# Fitting a nanobody to a helical patch on a monooxygenase

How can a binder grip a surface where oily side chains lie among charged ones? This helical site on an antibiotic biosynthesis monooxygenase from the PVC group mixes hydrophobic residues with lysines and glutamates. Covering the former is generally favorable, but burying the latter without partners is costly.

The target sequence: MICVIATIEVAAGRRDELLALFRNLVPKVRAEDGCIEYAPLIDAPGGLAAQAPPNENSLVILEKWESLDALKAHLKTIHMAEYFEQAEQLRLSMELRILRPALE

The starting binder, a nanobody: QVQLQESGGGLVQPGGSLRLSCAASGSDFEFLIMGWYRQTPGNQRELVATINSEGRTKYADSLKGRFTISRENAENTVYLQMNSLKPEDTAIYYCKYLVLGGLFLWKFYWGQGTQVTVSS

The predicted pose of the binder on its target:
């Protein structure tokens, strides 16, 4: 099982446009073989001092895949290619963390 | 790194035809979406057509039926057949590739552009 955290820096004021693309994309990703979880997330008002300042131009994708091969196959899908084409002007940068359980 | 080489532009009379091509060079890449855009002075680049790796095409509504996009996967080449050309089709035509690299990083590449001029 592989966890993925993708943090996307979004063009100022354009996060709702990017979220609209994810509304169409998410069901297709969740239907892929080996997809356990795929969830776009934004900051919630937590009220805790340890919380990093909210960023309205940030989007986090929380993902879980059965294997690294499932993740690689996901990145090769046509719906991901179409998403990347549609999102080109909306995404300024992306950081990807690929993680595994540390305690089992 | 991917390099894109466009060809086939030029001067043509109204009603004529041109075939644009764009060849990609490089290694360790998958070419998943190939396309053509065009630009007139003072305007943004506008979509002409795209074709994905399964051969599914998308066209700008105003160009349906006159232009045909195709691809040759063995040579990483995209084509645009332009028929029944009109003076309004005069523009710089750019190819664009969406490429998945060997590190699973998606990148966009643009060609240099090729001028198409329809004289009338």

Every structure and outcome here reflects a computed view of the interface, not a laboratory measurement. Numbering is sequential along each chain and follows no antibody scheme. Each step makes substitutions in the reference, the best binder so far, and they carry forward only if the variant replaces it.

## I33R + E54I

Binder Ile33, in CDR1, rests against target Ala81, Glu82 and Glu85, while binder Glu54, in CDR2, meets target Ile78. Is binding predicted to rise after I33R + E54I?

No, it falls sharply, and no reliable pose emerges. Arginine may be too long and polar to sit over target Ala81, though either substitution could be responsible.

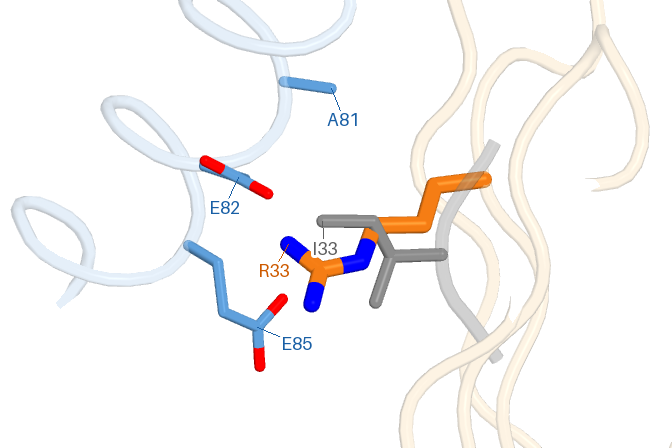
I33R beside target Ala81, Glu82 and Glu85, with the old side chain gray, the new one orange and target residues blue. Each close-up shows one of several predicted models, with close polar atoms joined by dashes; a bond that most other predictions lack is treated as absent in the text.

## L98R + F108Q

In CDR3, binder Leu98 touches target Ala81, and binder Phe108 covers target Phe84, Glu85 and Glu88. What is the expected outcome of L98R + F108Q?

Probably much weaker binding. The variant cannot be placed with confidence, plausibly because both substitutions put polar groups where hydrophobic ones cover the helix.

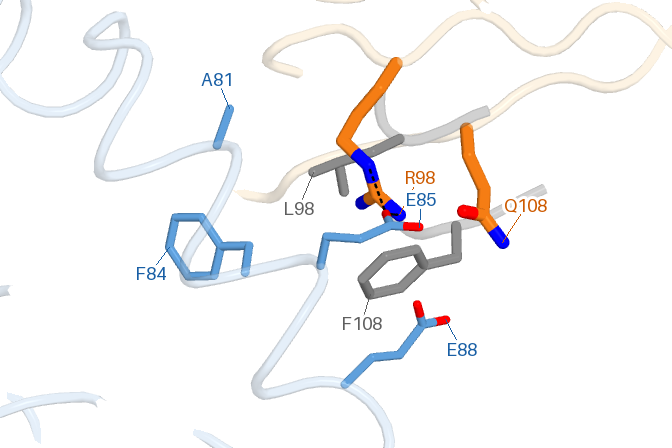
L98R + F108Q with target Ala81, Phe84, Glu85 and Glu88.

## E54I + W106I

Binder Glu54 contacts target Ile78. Binder Trp106, in CDR3, hydrogen-bonds to the backbone of target Leu75 and lies against target Ala81 and Phe84. Would E54I + W106I be predicted to bind less well than the reference?

Yes, less well, with an uncertain pose. Isoleucine's side chain cannot donate that hydrogen bond, which may contribute.

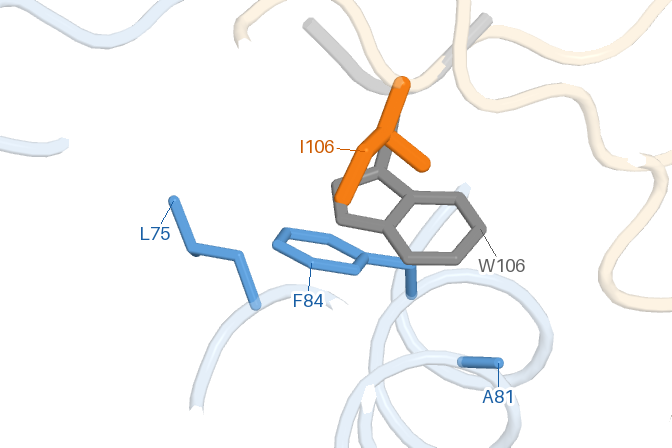
W106I, overlaid on the earlier pose, with target Leu75, Ala81 and Phe84.

## E30Q + K96Y + L98I + F104Q

Binder Glu30, in CDR1, grazes target Lys76. In the binder's CDR3, Lys96 forms a salt bridge with target Glu88, Leu98 touches target Ala81, and Phe104 meets target Lys72, Leu75 and Lys76. Does predicted binding rise after these substitutions?

No, it drops steeply, leaving no dependable pose. Losing a charge pair and hydrophobic surface together is a plausible cause.

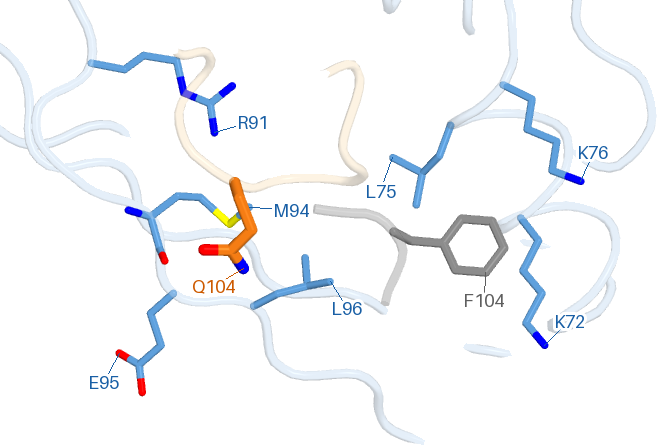
F104Q, overlaid on the earlier pose, with target residues including Lys72, Leu75 and Lys76.

## E54Y

Binder Glu54 leans on target Ile78. What is E54Y expected to do to binding?

Probably diminish it, and the pose becomes doubtful. The ring may be too bulky, or the negative charge may matter. A hydrophobic neighbor does not necessarily call for a more hydrophobic partner.

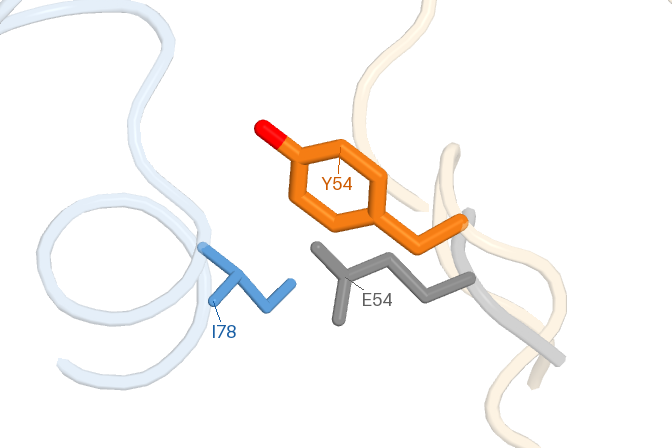
E54Y beside target Ile78.

## T50Q + L100D

Binder Thr50, in CDR2, just reaches target Glu85, and binder Leu100, in CDR3, lies along target Lys76. Would T50Q + L100D be expected to bind less well than the reference?

Yes, far less well, with no settled pose. Aspartate could in principle pair with lysine, but leucine may be serving to cover the lysine's hydrocarbon stem. The glutamine could also interfere.

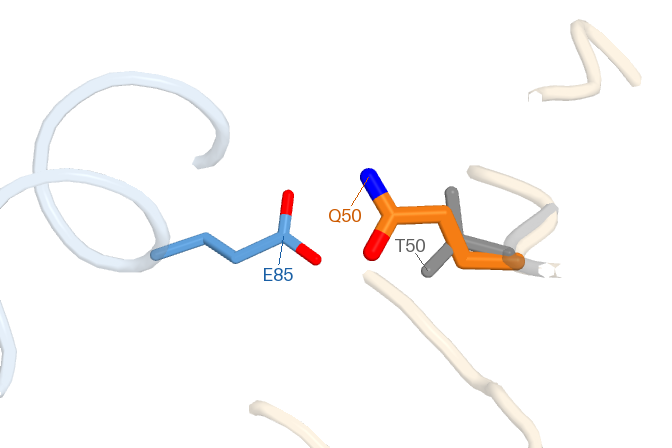
T50Q, overlaid on the earlier pose, with target Glu85.

## W106Y

Binder Trp106 hydrogen-bonds to the target's Leu75 backbone and touches its Ala81 and Phe84. Is binding predicted to rise after W106Y?

Yes, it rises, and this variant becomes the reference. Tyr106 keeps those contacts and also packs against target Leu75, although binder Ile33 loses target Glu82. The smaller ring probably fits more snugly while still supplying a hydrogen-bond donor.

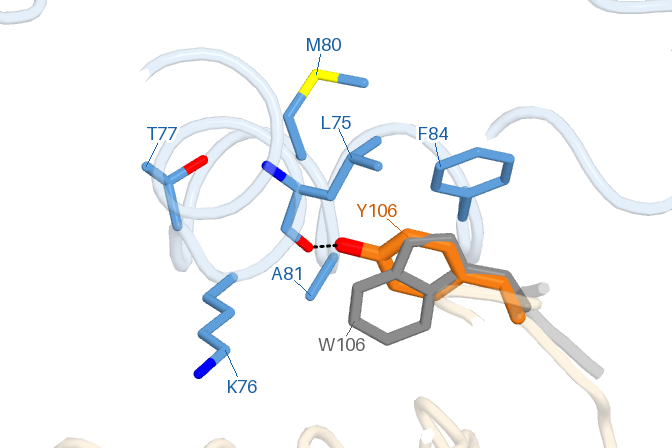
W106Y among target Leu75, Lys76, Thr77, Met80, Ala81 and Phe84.

## K58Y + L100T + Y106I + F108Y

On the binder, Lys58 in CDR2 brushes target Glu85 and Gln86, Leu100 meets target Lys76, Tyr106 bonds to target Leu75, and Phe108 covers target Glu85 and Glu88. What is the expected outcome of these substitutions?

Probably greatly diminished binding. No trustworthy pose remains to explain it, though removing the tyrosine's ring and hydroxyl at binder position 106 is a likely contributor.

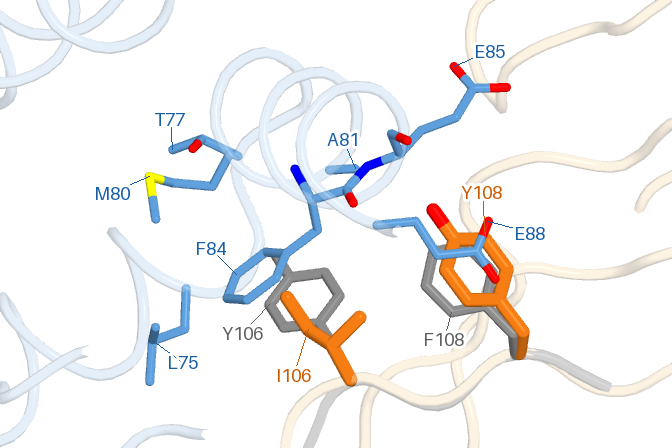
Y106I + F108Y, overlaid on the earlier pose, with target residues including Leu75, Phe84, Glu85 and Glu88.

## F104L

Binder Phe104 sits against target Lys72, Leu75 and Lys76. Would F104L be predicted to bind less well than the reference?

No, about as well, so the reference keeps phenylalanine. Leucine reaches the same residues, suggesting that this contact needs no aromatic ring.

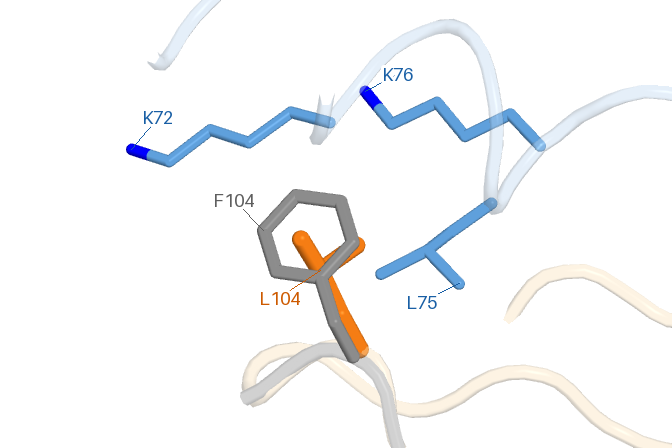
F104L with target Lys72, Leu75 and Lys76.

## E54L + R56S + F104L + F108H

In the binder's CDR2, Glu54 touches target Ile78 and Arg56 forms a salt bridge with target Glu82. Binder Phe104 meets target Lys72, Leu75 and Lys76, and binder Phe108 covers target Glu85 and Glu88. Does modelled binding rise after these substitutions?

No, it falls. Binder His108 hydrogen-bonds to target Glu85 and Glu88, and binder Tyr37 and Lys96 also engage that Glu85. The leucines keep most of the old packing, but the bridge to target Glu82 disappears. The new polar contacts may not repay the cost of shedding water.

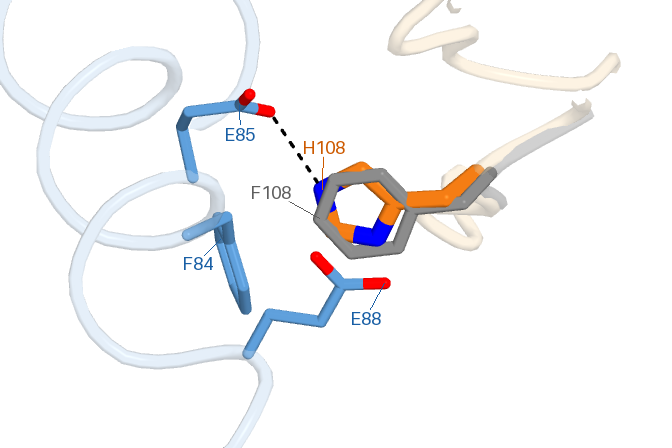
F108H with target Phe84, Glu85 and Glu88.

## K58R + F108W

Binder Lys58 skims target Glu85 and Gln86, while binder Phe108 rests on target Glu85 and Glu88. What is the expected effect of K58R + F108W?

Probably weaker binding. Binder Arg58 gains a salt bridge to target Glu85, and Trp108 keeps the old ring's partners. However, binder Phe104 loses target Lys76 and binder Tyr106 loses target Ala81, so the larger side chains may nudge CDR3 out of place.

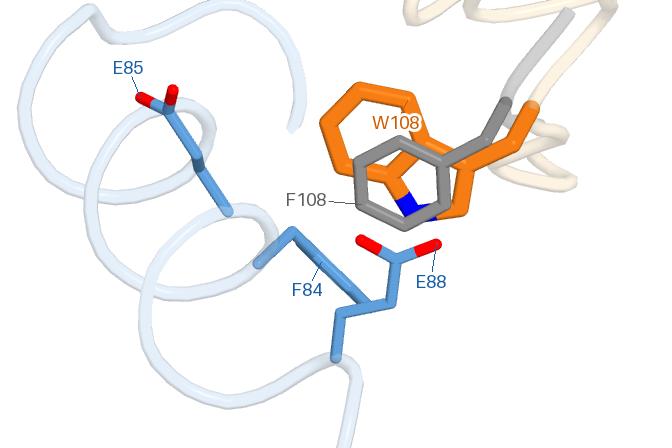
F108W with target Phe84, Glu85 and Glu88.

## R56G + F108K

Binder Arg56 pairs with target Glu82, and binder Phe108 lies over target Glu85 and Glu88. Would R56G + F108K be expected to bind less well than the reference?

No, about as well, and the reference stands. Gly56 makes no lasting contact, but the binder's lysines regroup: Lys108 pairs with target Glu88, Lys96 switches to target Glu85, and Lys58 takes target Glu82. These salt bridges may offset what is lost.

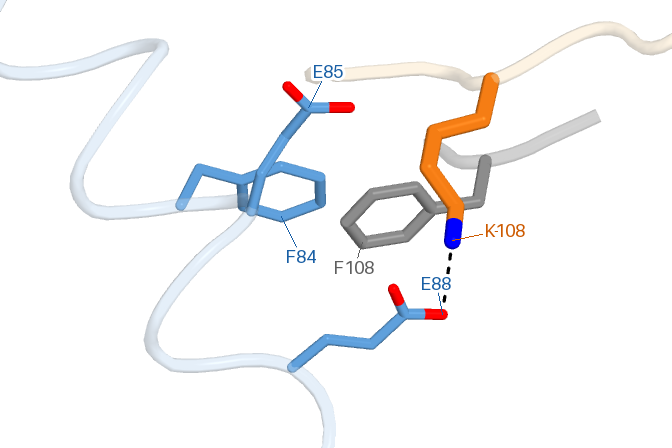
F108K with target Phe84, Glu85 and Glu88.

## F104I + Y106I

Binder Phe104 contacts target Lys72, Leu75 and Lys76, while binder Tyr106 bonds to target Leu75 and touches target Ala81 and Phe84. Is binding predicted to rise after F104I + Y106I?

No, it falls a long way. Both isoleucines reach target Leu75, and binder Ile106 retains target Phe84, but the hydrogen bond and their other contacts vanish. Hydrophobicity alone appears insufficient at position 106, although the two effects cannot be separated.

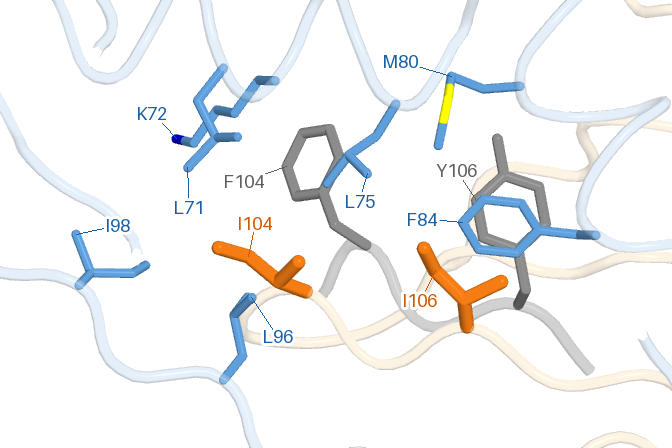
F104I + Y106I with target residues including Lys72, Leu75, Met80 and Phe84.

## T57A + F104V

Binder Thr57, in CDR2, has no stable target contact, while binder Phe104 meets target Lys72, Leu75 and Lys76. What is the expected outcome of T57A + F104V?

Probably improved binding, and both substitutions enter the reference. Neither new residue touches the target consistently. Elsewhere, binder Asn52, Leu100 and Leu105 gain target Ile78, Leu75 and Met94, respectively, while other contacts lapse, including binder Arg56's salt bridge. The loops may settle differently, but the contacts do not clearly explain the gain.

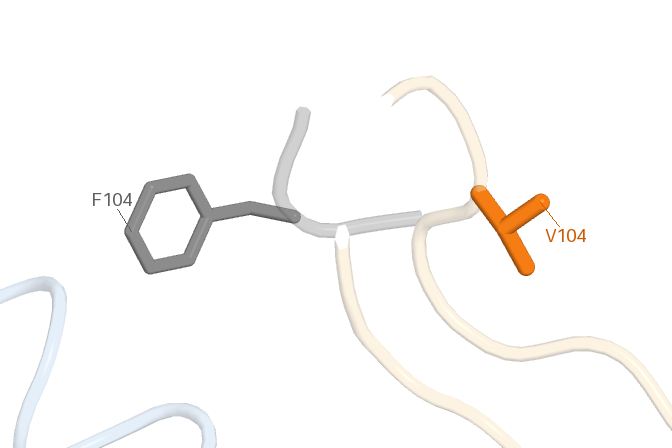
F104V, with the old binder overlaid on the new pose and no target residue near enough to draw.

## N52S + K96L + Y106D + F108N

On the binder, Asn52 in CDR2 touches target Ile78, Lys96 pairs with target Glu88, Tyr106 engages target Leu75, Met80 and Phe84, and Phe108 covers target Phe84, Glu85 and Glu88. Would this variant be predicted to bind less well than the reference?

Yes, far less well, with no credible pose. Removing both rings and making CDR3 more negative probably suits neither the hydrophobic patch nor the glutamates beside it.

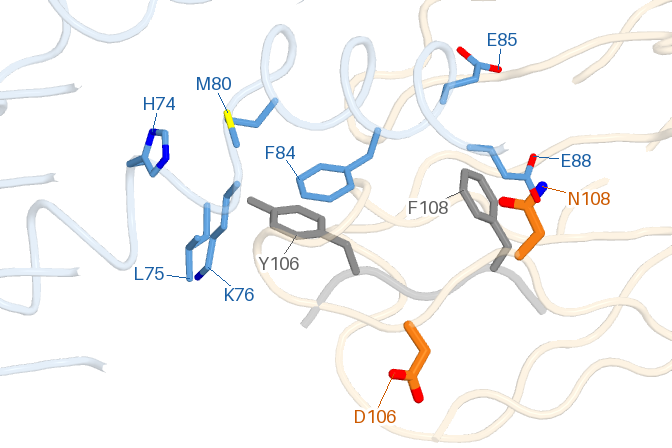
Y106D + F108N, overlaid on the earlier pose, with target residues including Leu75, Met80, Phe84 and Glu88.

## V104L

Binder Val104 makes no persistent contact with the target. Does predicted binding rise after V104L?

No, it falls. Leu104 reaches target Lys72, Leu75 and Lys76, and the binder gains contacts with target Glu82. Meanwhile, binder Leu105 leaves target Met94 and Leu96, and binder Tyr106 leaves target Met80. In this background the exchange seems unfavorable.

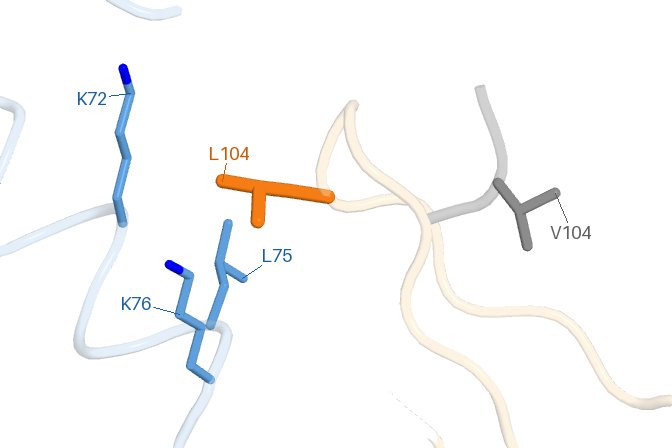
V104L, with the old binder overlaid on the new pose, beside target Lys72, Leu75 and Lys76.

## L32M + S53I + L103D + V104L

Binder Leu32, in CDR1, touches target Ala81, and binder Ser53, in CDR2, grazes target Ile78. Binder Leu103 and Val104, in CDR3, lack stable contacts. What is the expected outcome of these substitutions?

Probably stronger binding, making this the reference. On the binder, Met32 keeps target Ala81, Ile53 settles against target Ile78, Leu104 meets target Lys72, Leu75 and Lys76, and Asp103 has no regular partner. Binder Asn52 gains a hydrogen bond to target Glu82, while binder Glu30 loses a salt bridge to target Lys76. Since V104L alone is unfavorable, the gain presumably depends on its companions, perhaps through isoleucine's hydrophobic contact, but none is tested alone.

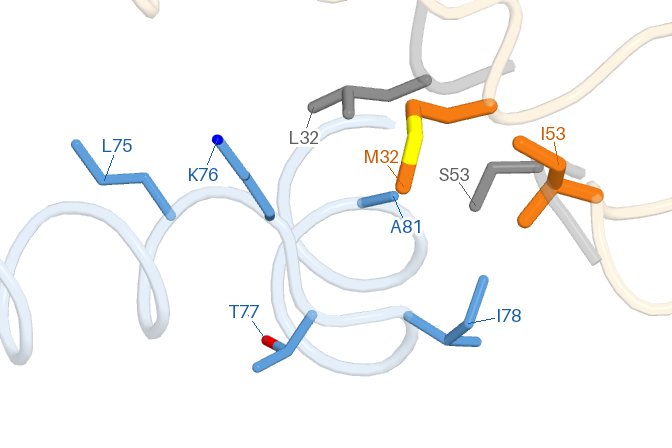
L32M + S53I with target Leu75, Lys76, Thr77, Ile78 and Ala81.

## M32V + I33L + L98F + Y106D

Binder Met32, Ile33, Leu98 and Tyr106 all converge on target Ala81, and the tyrosine also bonds to the target's Leu75 backbone. Would this variant be expected to bind less well than the reference?

Yes, much less well, and its placement is unreliable. Reshaping this cluster while putting a charge beside target Phe84 probably disrupts the center of the interface.

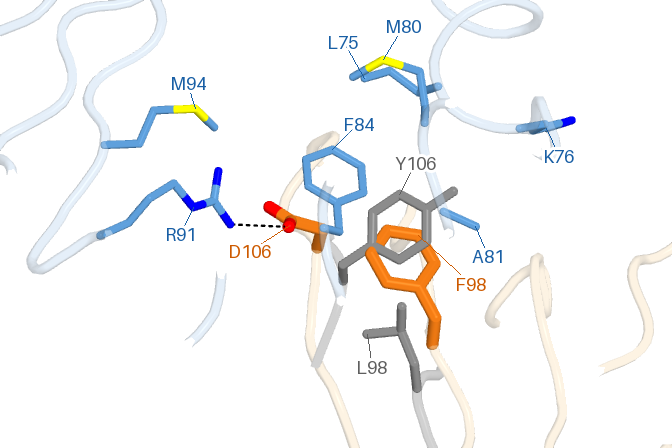
L98F + Y106D with target residues including Leu75, Met80, Ala81 and Phe84.

## What does this target want from a binder?

The best design carries L32M + S53I + T57A + L103D + F104L + W106Y. It has a confidently modelled interface and is predicted to bind far better than the starting nanobody.

Its sequence: QVQLQESGGGLVQPGGSLRLSCAASGSDFEFMIMGWYRQTPGNQRELVATINIEGRAKYADSLKGRFTISRENAENTVYLQMNSLKPEDTAIYYCKYLVLGGDLLYKFYWGQGTQVTVSS

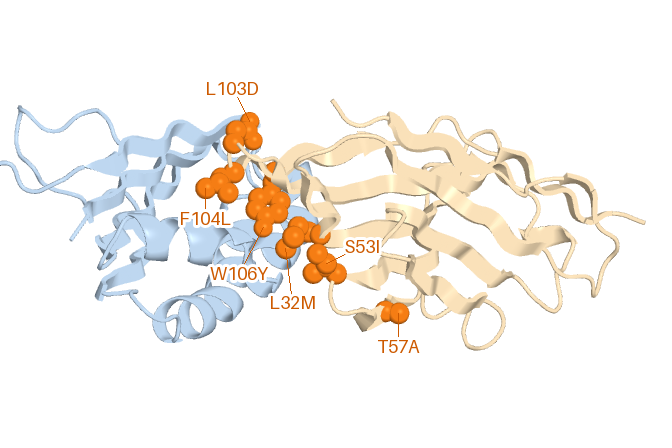
The final complex, with the target pale blue, the binder pale orange and side chains that differ from the start as orange spheres.

The predictions favor an aromatic hydrogen-bond donor at binder position 106, reaching the target's Leu75 backbone beside its Phe84, with tyrosine preferred to tryptophan. They also favor nonpolar, nonaromatic side chains at binder positions 32, 33 and 98 around target Ala81, and binder Leu100 along target Lys76, although that evidence comes from combined substitutions.

Toward the edges, the favored design places binder Ile53 and Glu54 against target Ile78, binder Asn52 at target Glu82, and binder Lys96 and Phe108 at target Glu88. Lysine is tolerated at binder position 108 alongside R56G. Binder position 104 accepts phenylalanine, leucine or valine, with the preference depending on the surrounding sequence.

The predictions argue against isoleucine or aspartate at binder position 106, arginine over target Ala81, and tyrosine at binder position 54. They also give no assurance that an added salt bridge or hydrogen bond helps when it comes at the expense of existing contacts.